Student: The target is a metal ABC transporter ATPase from Burkholderia: MGIWMQIAYFGFAGSTQLEAEASIHLMSLEQFSTHLAGCHLAIEAMDASTRQPRYDVRLDLIMRNGEFRPVPHMTGADPMDALERAFDLAERQLATTAGTGTHENRR

The starting binder is an antibody Fv: VH: EVQLQQSGAELVRPGALVKLSCKASGFNLARYYIHWVKQRPEQGLEWIGRILQVWGHIIYDPKFQGKASITADTSSNTAYLQLSSLTSEDTAVYYCARDDPSSYGYTMKYWGQGTSVTVSS VL: DIQMTQSPASLSVSVGETVTITCRASENIDDYLAWYQQKQGKSPQLLVYAADELADGVPSRFSGSGSGTQYSLKINSLQSEDFGNYYCQHGGSDGPLTFGGGTKLEIK

This is the structural model for those sequences.
Amino acid sequence: MGIWMQIAYFGFAGSTQLEAEASIHLMSLEQFSTHLAGCHLAIEAMDASTRQPRYDVRLDLIMRNGEFRPVPHMTGADPMDALERAFDLAERQLATTAGTGTHENRR
Amino acid sequence: EVQLQQSGAELVRPGALVKLSCKASGFNLARYYIHWVKQRPEQGLEWIGRILQVWGHIIYDPKFQGKASITADTSSNTAYLQLSSLTSEDTAVYYCARDDPSSYGYTMKYWGQGTSVTVSS
Amino acid sequence: DIQMTQSPASLSVSVGETVTITCRASENIDDYLAWYQQKQGKSPQLLVYAADELADGVPSRFSGSGSGTQYSLKINSLQSEDFGNYYCQHGGSDGPLTFGGGTKLEIK
């Protein structure tokens, strides 16, 4: 069973490349599909009036029991990199929750 | 700078309705959880609920369902708390607060100054 | 709903003493635990998140600890500005968040 995703953009129109990259990262979460139903991805272009806008990525995980689990926001000048870091953190959170939910090795 | 500016004090009668506002500056309100917290005189903190406007995600503490209604208006960057059927138990200071996106879990780093609501007969 | 039982309800202590405030959750909350300080007439301020992480600007005399269902806030060498109310808060689920009942810390 697949994991669904909804994307919202703030301050810019997004791109097909950005959506394709998000879909690739979503595939890395398929191993958690027994617990994870989907995610909400909200991306904002900050300081759009400057020559080097920064992007902020908010990722919320939607568990099959209906629980929302926020992932700390990731920011950066490259939205692809910020997106990757958000999904990497989500994967770590999901791996911890799938186990005993301990905080050992948390740092 | 992240700031939350709350509306002024309210003196209201039992059975009435009040709508409190929490205007955000320095961030896009739609992308962050905005929480509402109640504190009765000389009492502790009670969480009322939260809203994440971009996804329409609204959660209430069960004891406030039917009493409280949380909304947000993205065009004015303002969150609202509406309290209905007011009684003396609703006399309190009401805070809005924003989550801290760099922290672990639902924590409330940025707080408004509070709005005092007094329900008197 | 997760219940947070905070103790003691009040303490009367002197400057320079060490204080420990405890918070017990009704079930495992996986370190999704925050501590707040509220001084008279002011909004709460975040002290600790994730059970043991100090918020920016919080003096190192504050420390959080615990895991599972048992958590503590410790204040070493109390200062006069530390008197006020302290609250723990569970914040790790999509359901209702819960505050502890509070601890009033008074100067004696």

Where do they meet?

Tutor: The heavy loops cover target strands bearing Phe10, His40, Glu44, Asp56, Arg58 and Phe68, while the light chain reaches target Glu67 and Arg106. Numbering runs sequentially along each chain, not by an antibody scheme. All structures and binding outcomes here are computed predictions, with no assay behind them.

Student: Heavy Ser103 grazes target Pro72, and heavy Tyr104 rests on target Arg106. Are Ser103Asp and Tyr104Asp together predicted to strengthen or weaken binding?

Tutor: Predicted to strengthen it, so both enter the parent sequence, our best so far. Both aspartates hydrogen-bond to target Gln93, and Asp103 forms a salt bridge with target Arg107. Acidic groups probably suit this arginine-rich tail, though neither change can be credited alone.

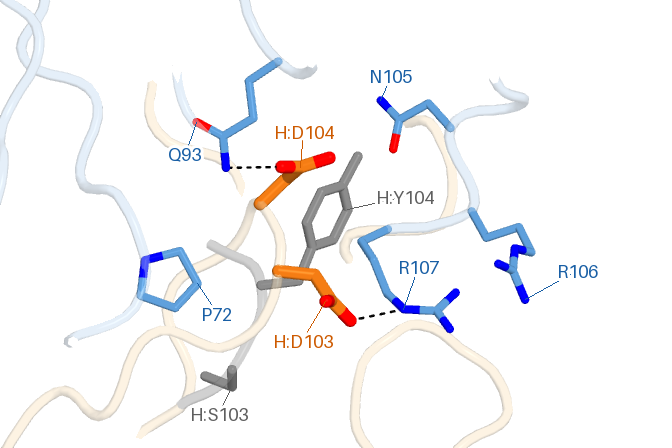
Heavy Ser103Asp and Tyr104Asp near target Gln93, Arg106 and Arg107, with old side chains gray, new ones orange and target residues blue. Throughout, dashed lines are the polar contacts of just the one model drawn; some don't hold up in repeat predictions, and the text doesn't count them.

Student: Heavy Tyr106 lies against target Pro70. Should Tyr106Trp bind worse than the parent sequence?

Tutor: Yes, far worse in the prediction. No reliable pose emerges, so crowding by the larger ring is only a guess.

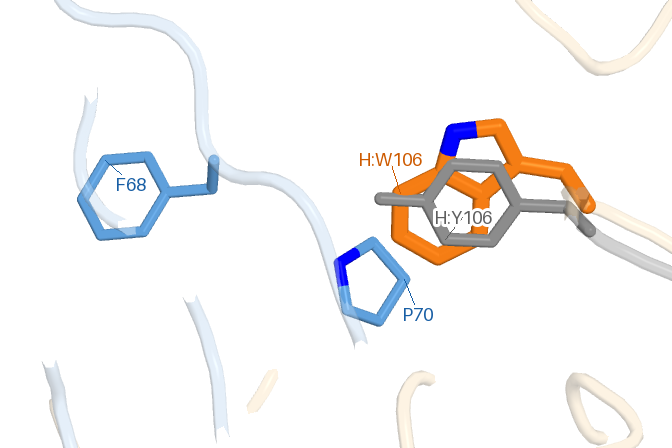
Heavy Tyr106Trp laid onto the parent's pose, beside target Phe68 and Pro70.

Student: Heavy His57 touches target His40 and Phe68, hydrogen-bonding to the former. Is His57Met likely to hurt?

Tutor: Yes, it is predicted to hurt badly. The binder cannot be placed with confidence; perhaps a flexible methionine cannot substitute for the polar ring.

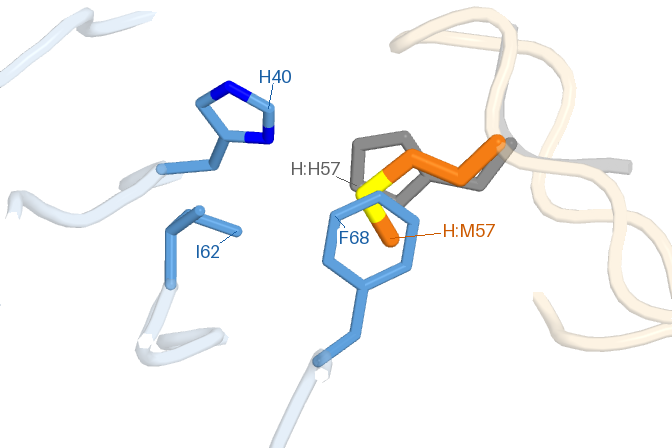
Heavy His57Met with target His40, Ile62 and Phe68.

Student: Heavy Asn28 just brushes target Phe10 and Glu44. Where does Asn28Ile stand against the parent sequence?

Tutor: Far behind in predicted binding. Isoleucine packs against both, but the pose shifts and heavy Arg31 loses its packing against target Asp56. The local gain may cost the wider fit.

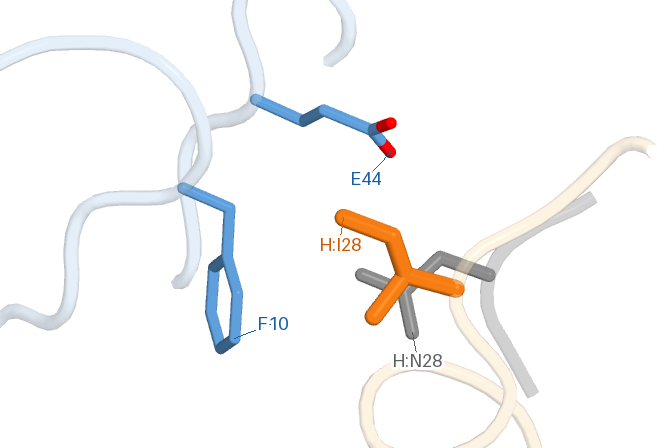
Heavy Asn28Ile with target Phe10 and Glu44.

Student: Heavy Arg31 packs against target Phe10, Glu44 and Asp56, with salt bridges to both acids. Does Arg31Gly help or harm?

Tutor: It harms predicted binding. Glycine only skims target Arg58 and His73, probably leaving bare the surface that a long side chain covers.

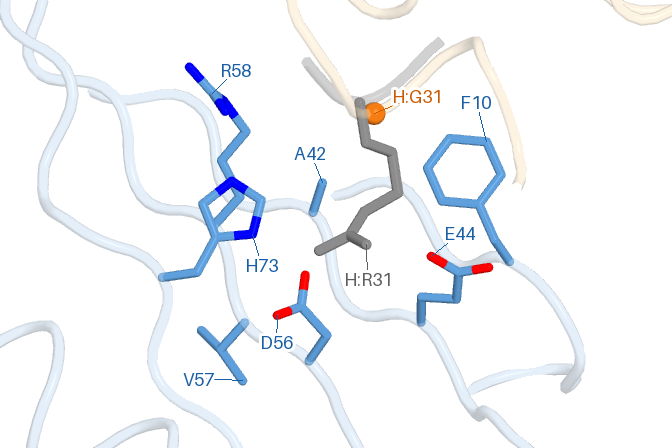
Heavy Arg31Gly with target Phe10, Glu44, Asp56, Arg58 and His73.

Student: Heavy Asp103 engages target Gln93 and Arg107. Is Asp103Thr predicted to strengthen or weaken binding?

Tutor: To weaken it greatly. The pose moves, and threonine keeps neither partner, scarcely reaching target Pro72. That suggests the carboxylate matters here.

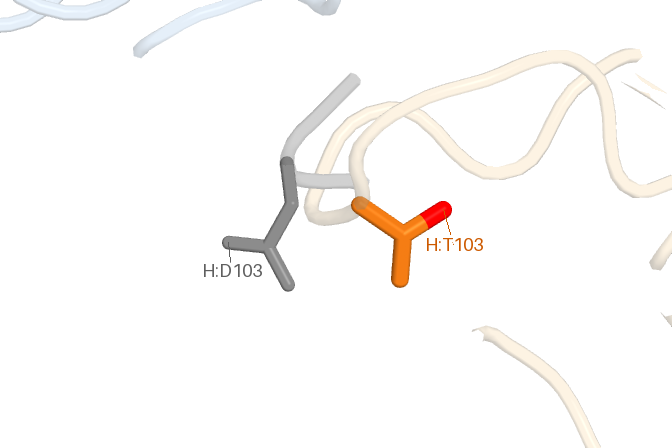
Heavy Asp103Thr, with the parent laid onto the new pose and no target residue near enough to draw.

Student: Light Tyr32 has no consistent target contact. Should Tyr32Phe bind worse than the parent sequence?

Tutor: Yes, it is predicted to be much worse, with no dependable pose. Only a hydroxyl goes, and the contacts don't explain the loss.

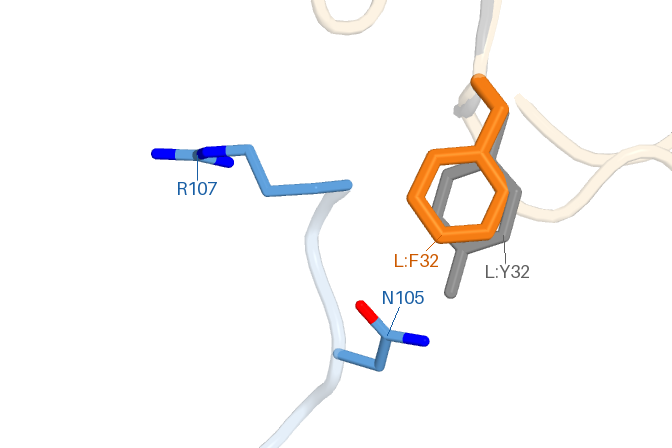
Light Tyr32Phe laid onto the parent's pose, near target Asn105 and Arg107.

Student: Heavy Pro101 sits against target Pro70 and His73. Is Pro101Arg likely to hurt?

Tutor: Yes, predicted binding falls. Arginine finds no stable partner, and heavy Arg31 loses its backbone hydrogen bond to target Arg58. A long, charged side chain probably suits this proline-rich patch poorly.

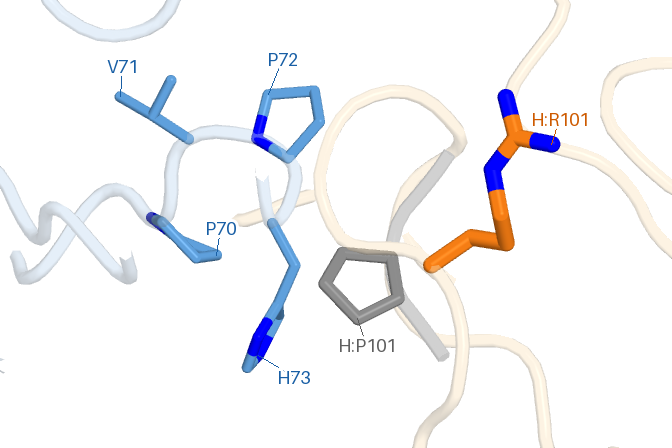
Heavy Pro101Arg with target Pro70, Val71, Pro72 and His73.

Student: Heavy Asn28 grazes target Phe10 and Glu44, and heavy Val54 leans on that same Phe10. Where does a step combining Asn28Tyr and Val54Ser stand?

Tutor: Far behind the parent sequence, as modelled, and without a trustworthy pose. Added bulk at 28, lost hydrophobic contact at 54, or both could be responsible.

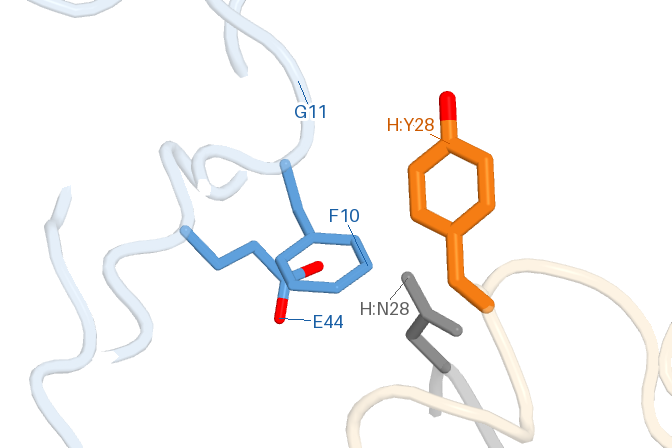
Heavy Asn28Tyr with target Phe10, Gly11 and Glu44.

Student: Heavy Gly56 makes no lasting target contact. Does Gly56Asp help or harm?

Tutor: It helps predicted binding and joins the parent sequence. The aspartate has no steady partner either, though heavy Arg31 now packs against target Ala42. The effect may be indirect; the contacts leave it unexplained.

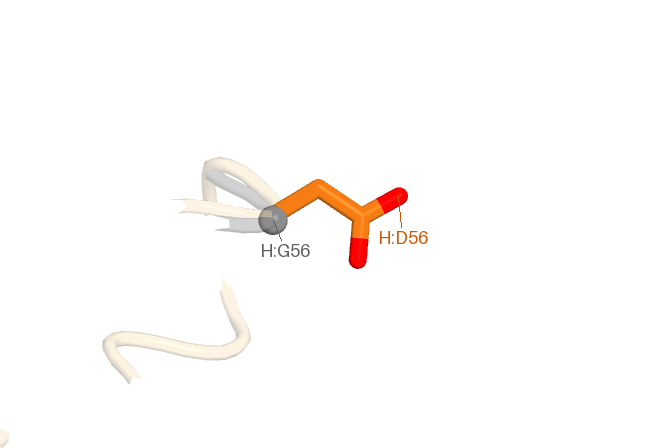
Heavy Gly56Asp, with no target residue close enough to draw.

Student: Heavy Arg31 bridges target Glu44 and Asp56, while heavy Leu52 rests against target Arg58. Are Arg31Asn and Leu52Glu together predicted to strengthen or weaken binding?

Tutor: To weaken it sharply, leaving no reliable pose. Asparagine may be too short, or glutamate may sacrifice useful packing despite the nearby positive charge. This step cannot separate them.

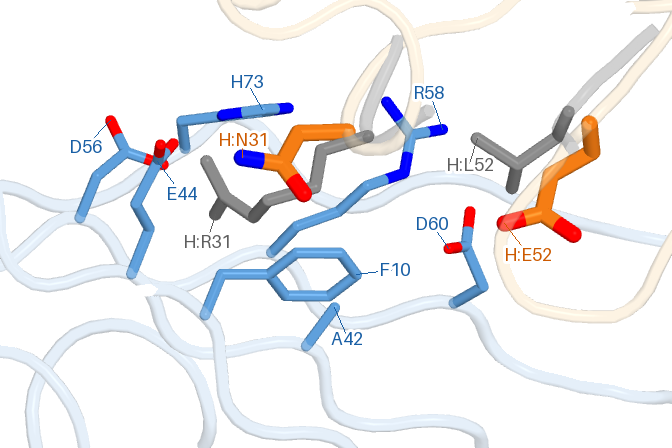
Heavy Arg31Asn and Leu52Glu laid onto the parent's pose, near target Phe10, Glu44, Asp56 and Arg58.

Student: Heavy His57 currently contacts target His40 and Phe68. Should His57Asn bind worse than the parent sequence?

Tutor: Yes, far worse by prediction. Asparagine keeps target Phe68 but loses His40. Since methionine also fares badly, the ring itself may matter.

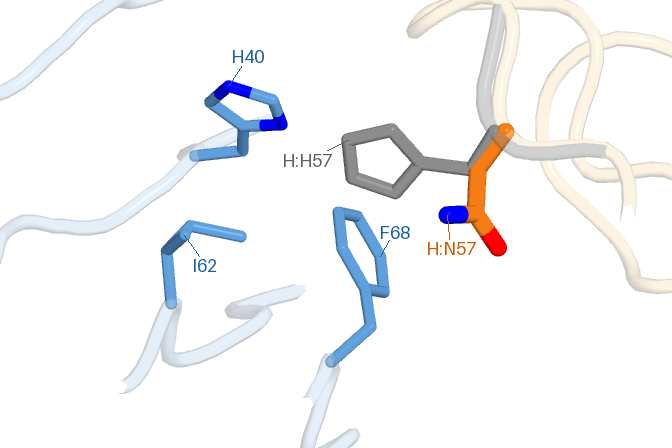
Heavy His57Asn with target His40, Ile62 and Phe68.

Student: Heavy Arg31 covers target Phe10, Ala42, Glu44 and Asp56, with its two salt bridges. Is Arg31Met likely to hurt?

Tutor: No, it is predicted to help, and the parent sequence takes it on. Methionine gives up the salt bridges but packs against all four, while its backbone hydrogen-bonds to target Arg58 and His73. Heavy Tyr32 gains hydrogen bonds to target Asp56 and His73. Alongside the glycine result, this suggests that reach and packing matter more here than charge. Burying charged groups means stripping away water, a cost salt bridges don't always repay.

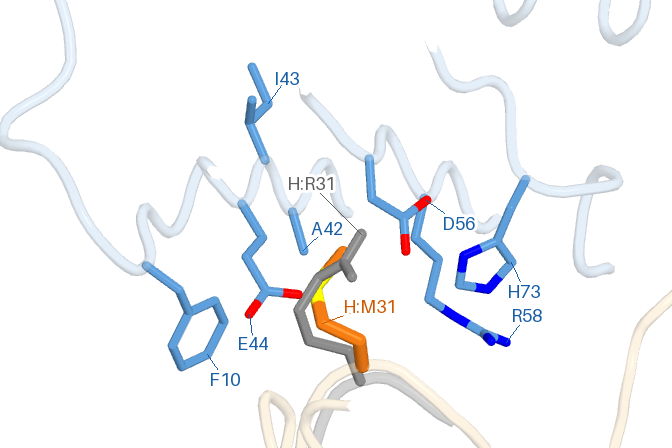
Heavy Arg31Met with target Phe10, Ala42, Glu44, Asp56, Arg58 and His73.

Student: Light Ser93 hydrogen-bonds to target Glu67 and touches Arg69, while light Asp94 puts a like charge beside that glutamate. Where does Ser93Tyr with Asp94Glu stand?

Tutor: Level with the parent sequence in predicted binding, so neither is kept. Tyrosine lies against target Arg69 and Pro70 without the hydrogen bond, and glutamate preserves the likely repulsion. Light Glu53 gains a salt bridge to target Arg107. Gains and losses may cancel.

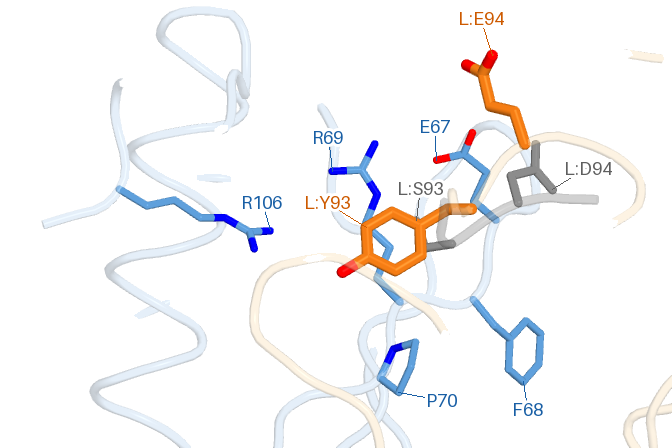
Light Ser93Tyr and Asp94Glu with target Glu67, Arg69 and Pro70.

Student: Heavy Pro101 touches target Pro70 and His73, and light Asp94 touches target Glu67. Do heavy Pro101Leu and light Asp94Leu together help or harm?

Tutor: Neither, in the prediction, so the parent sequence stays. Heavy Leu101 lines target Pro70, Val71 and Pro72, and light Leu94 meets Glu67 without a like charge. Hydrogen bonds to target His73 and Gln93 disappear elsewhere, possibly offsetting this.

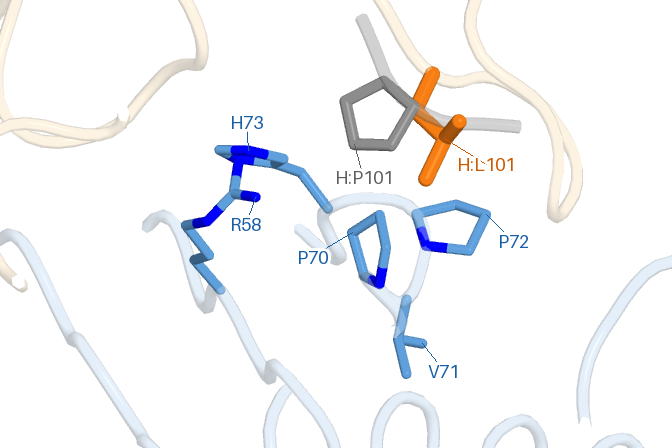
Heavy Pro101Leu with target Pro70, Val71, Pro72 and His73.

Student: Light Tyr32 now rests on target His103. Is Tyr32Trp predicted to strengthen or weaken binding?

Tutor: Neither; predicted binding stays about the same, and tyrosine remains. Tryptophan makes no steady contact, while heavy Asp103 trades its hydrogen bond to target Gln93 for packing against Leu89. The contact with target His103 seems dispensable.

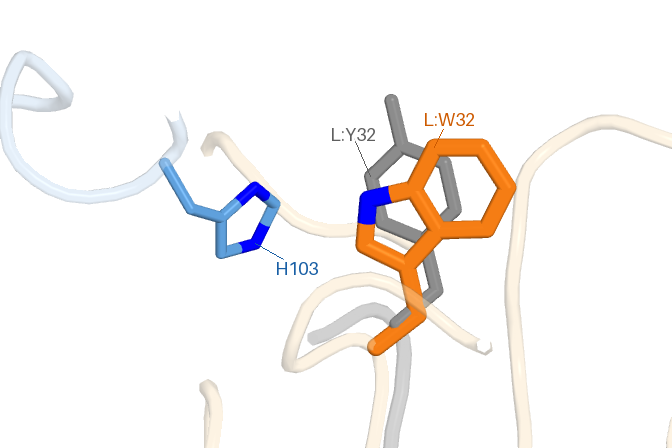
Light Tyr32Trp with target His103.

Student: Heavy Val54 contacts target Phe10, and light Asp30 hardly reaches target His103. Should heavy Val54Tyr with light Asp30Tyr bind worse than the parent sequence?

Tutor: Yes, it is expected to bind far worse. Heavy Tyr54 covers target Ala8, Phe10 and Ala42 and hydrogen-bonds to Asp60, while light Tyr30 meets target His103 and Glu104. Yet heavy Tyr32 and Asp103 lose hydrogen bonds to target His73 and Gln93, and heavy Pro101 leaves target Pro70. Either new ring could be disturbing the surrounding fit.

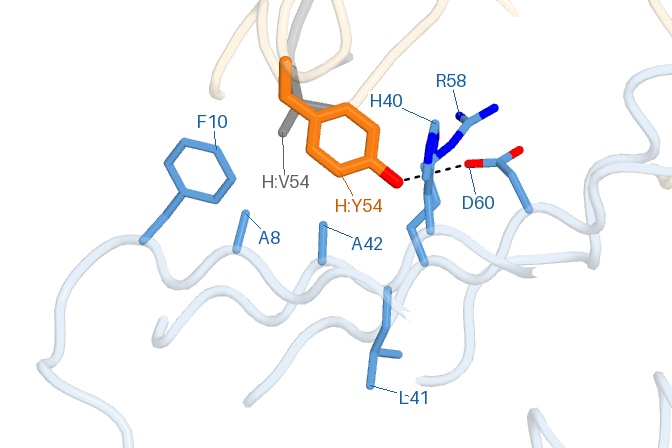
Heavy Val54Tyr with target Ala8, Phe10, Ala42 and Asp60.

Student: Which design is best overall?

Tutor: The one carrying heavy Arg31Met, Gly56Asp, Ser103Asp and Tyr104Asp. It is predicted to bind far better than the start, with a confidently modelled interface: VH: EVQLQQSGAELVRPGALVKLSCKASGFNLAMYYIHWVKQRPEQGLEWIGRILQVWDHIIYDPKFQGKASITADTSSNTAYLQLSSLTSEDTAVYYCARDDPSDDGYTMKYWGQGTSVTVSS VL: DIQMTQSPASLSVSVGETVTITCRASENIDDYLAWYQQKQGKSPQLLVYAADELADGVPSRFSGSGSGTQYSLKINSLQSEDFGNYYCQHGGSDGPLTFGGGTKLEIK

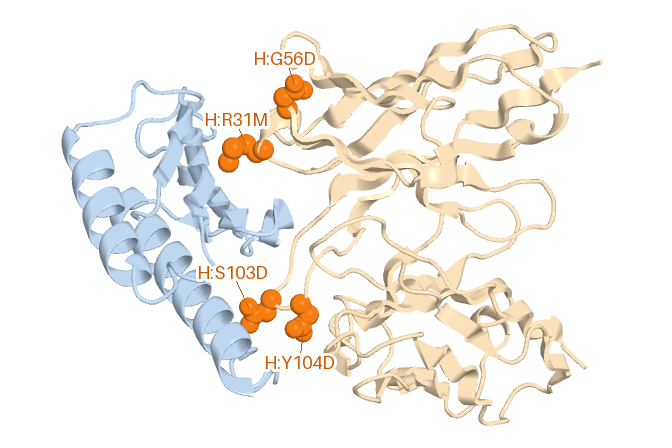
The final complex, with the target pale blue, the binder pale orange and side chains that differ from the start as orange spheres.

Student: What does this target want from a binder?

Tutor: The predictions favor an interface carried mainly by the heavy chain. They prefer a long, uncharged side chain at heavy 31, over target Phe10, Ala42, Glu44 and Asp56, with heavy Tyr32 supplying hydrogen bonds. They also favor aspartates at heavy 103 and 104, which end up facing target Gln93, His103 and Arg106, and at heavy 56 for unclear reasons.

They support keeping heavy His57 against target Phe68, heavy Tyr106 against target Pro70, and a nonpolar residue at heavy 101. Heavy Trp55 lies across target Gln6, Ile7, Ala8 and His40, though no step tests it.

They disfavor glycine at heavy 31, arginine at heavy 101, threonine at heavy 103, tryptophan at heavy 106, phenylalanine at light 32 and bulkier hydrophobic residues at heavy 28. Replacing heavy Leu52 or Val54 looks risky too, though that evidence comes only from paired changes.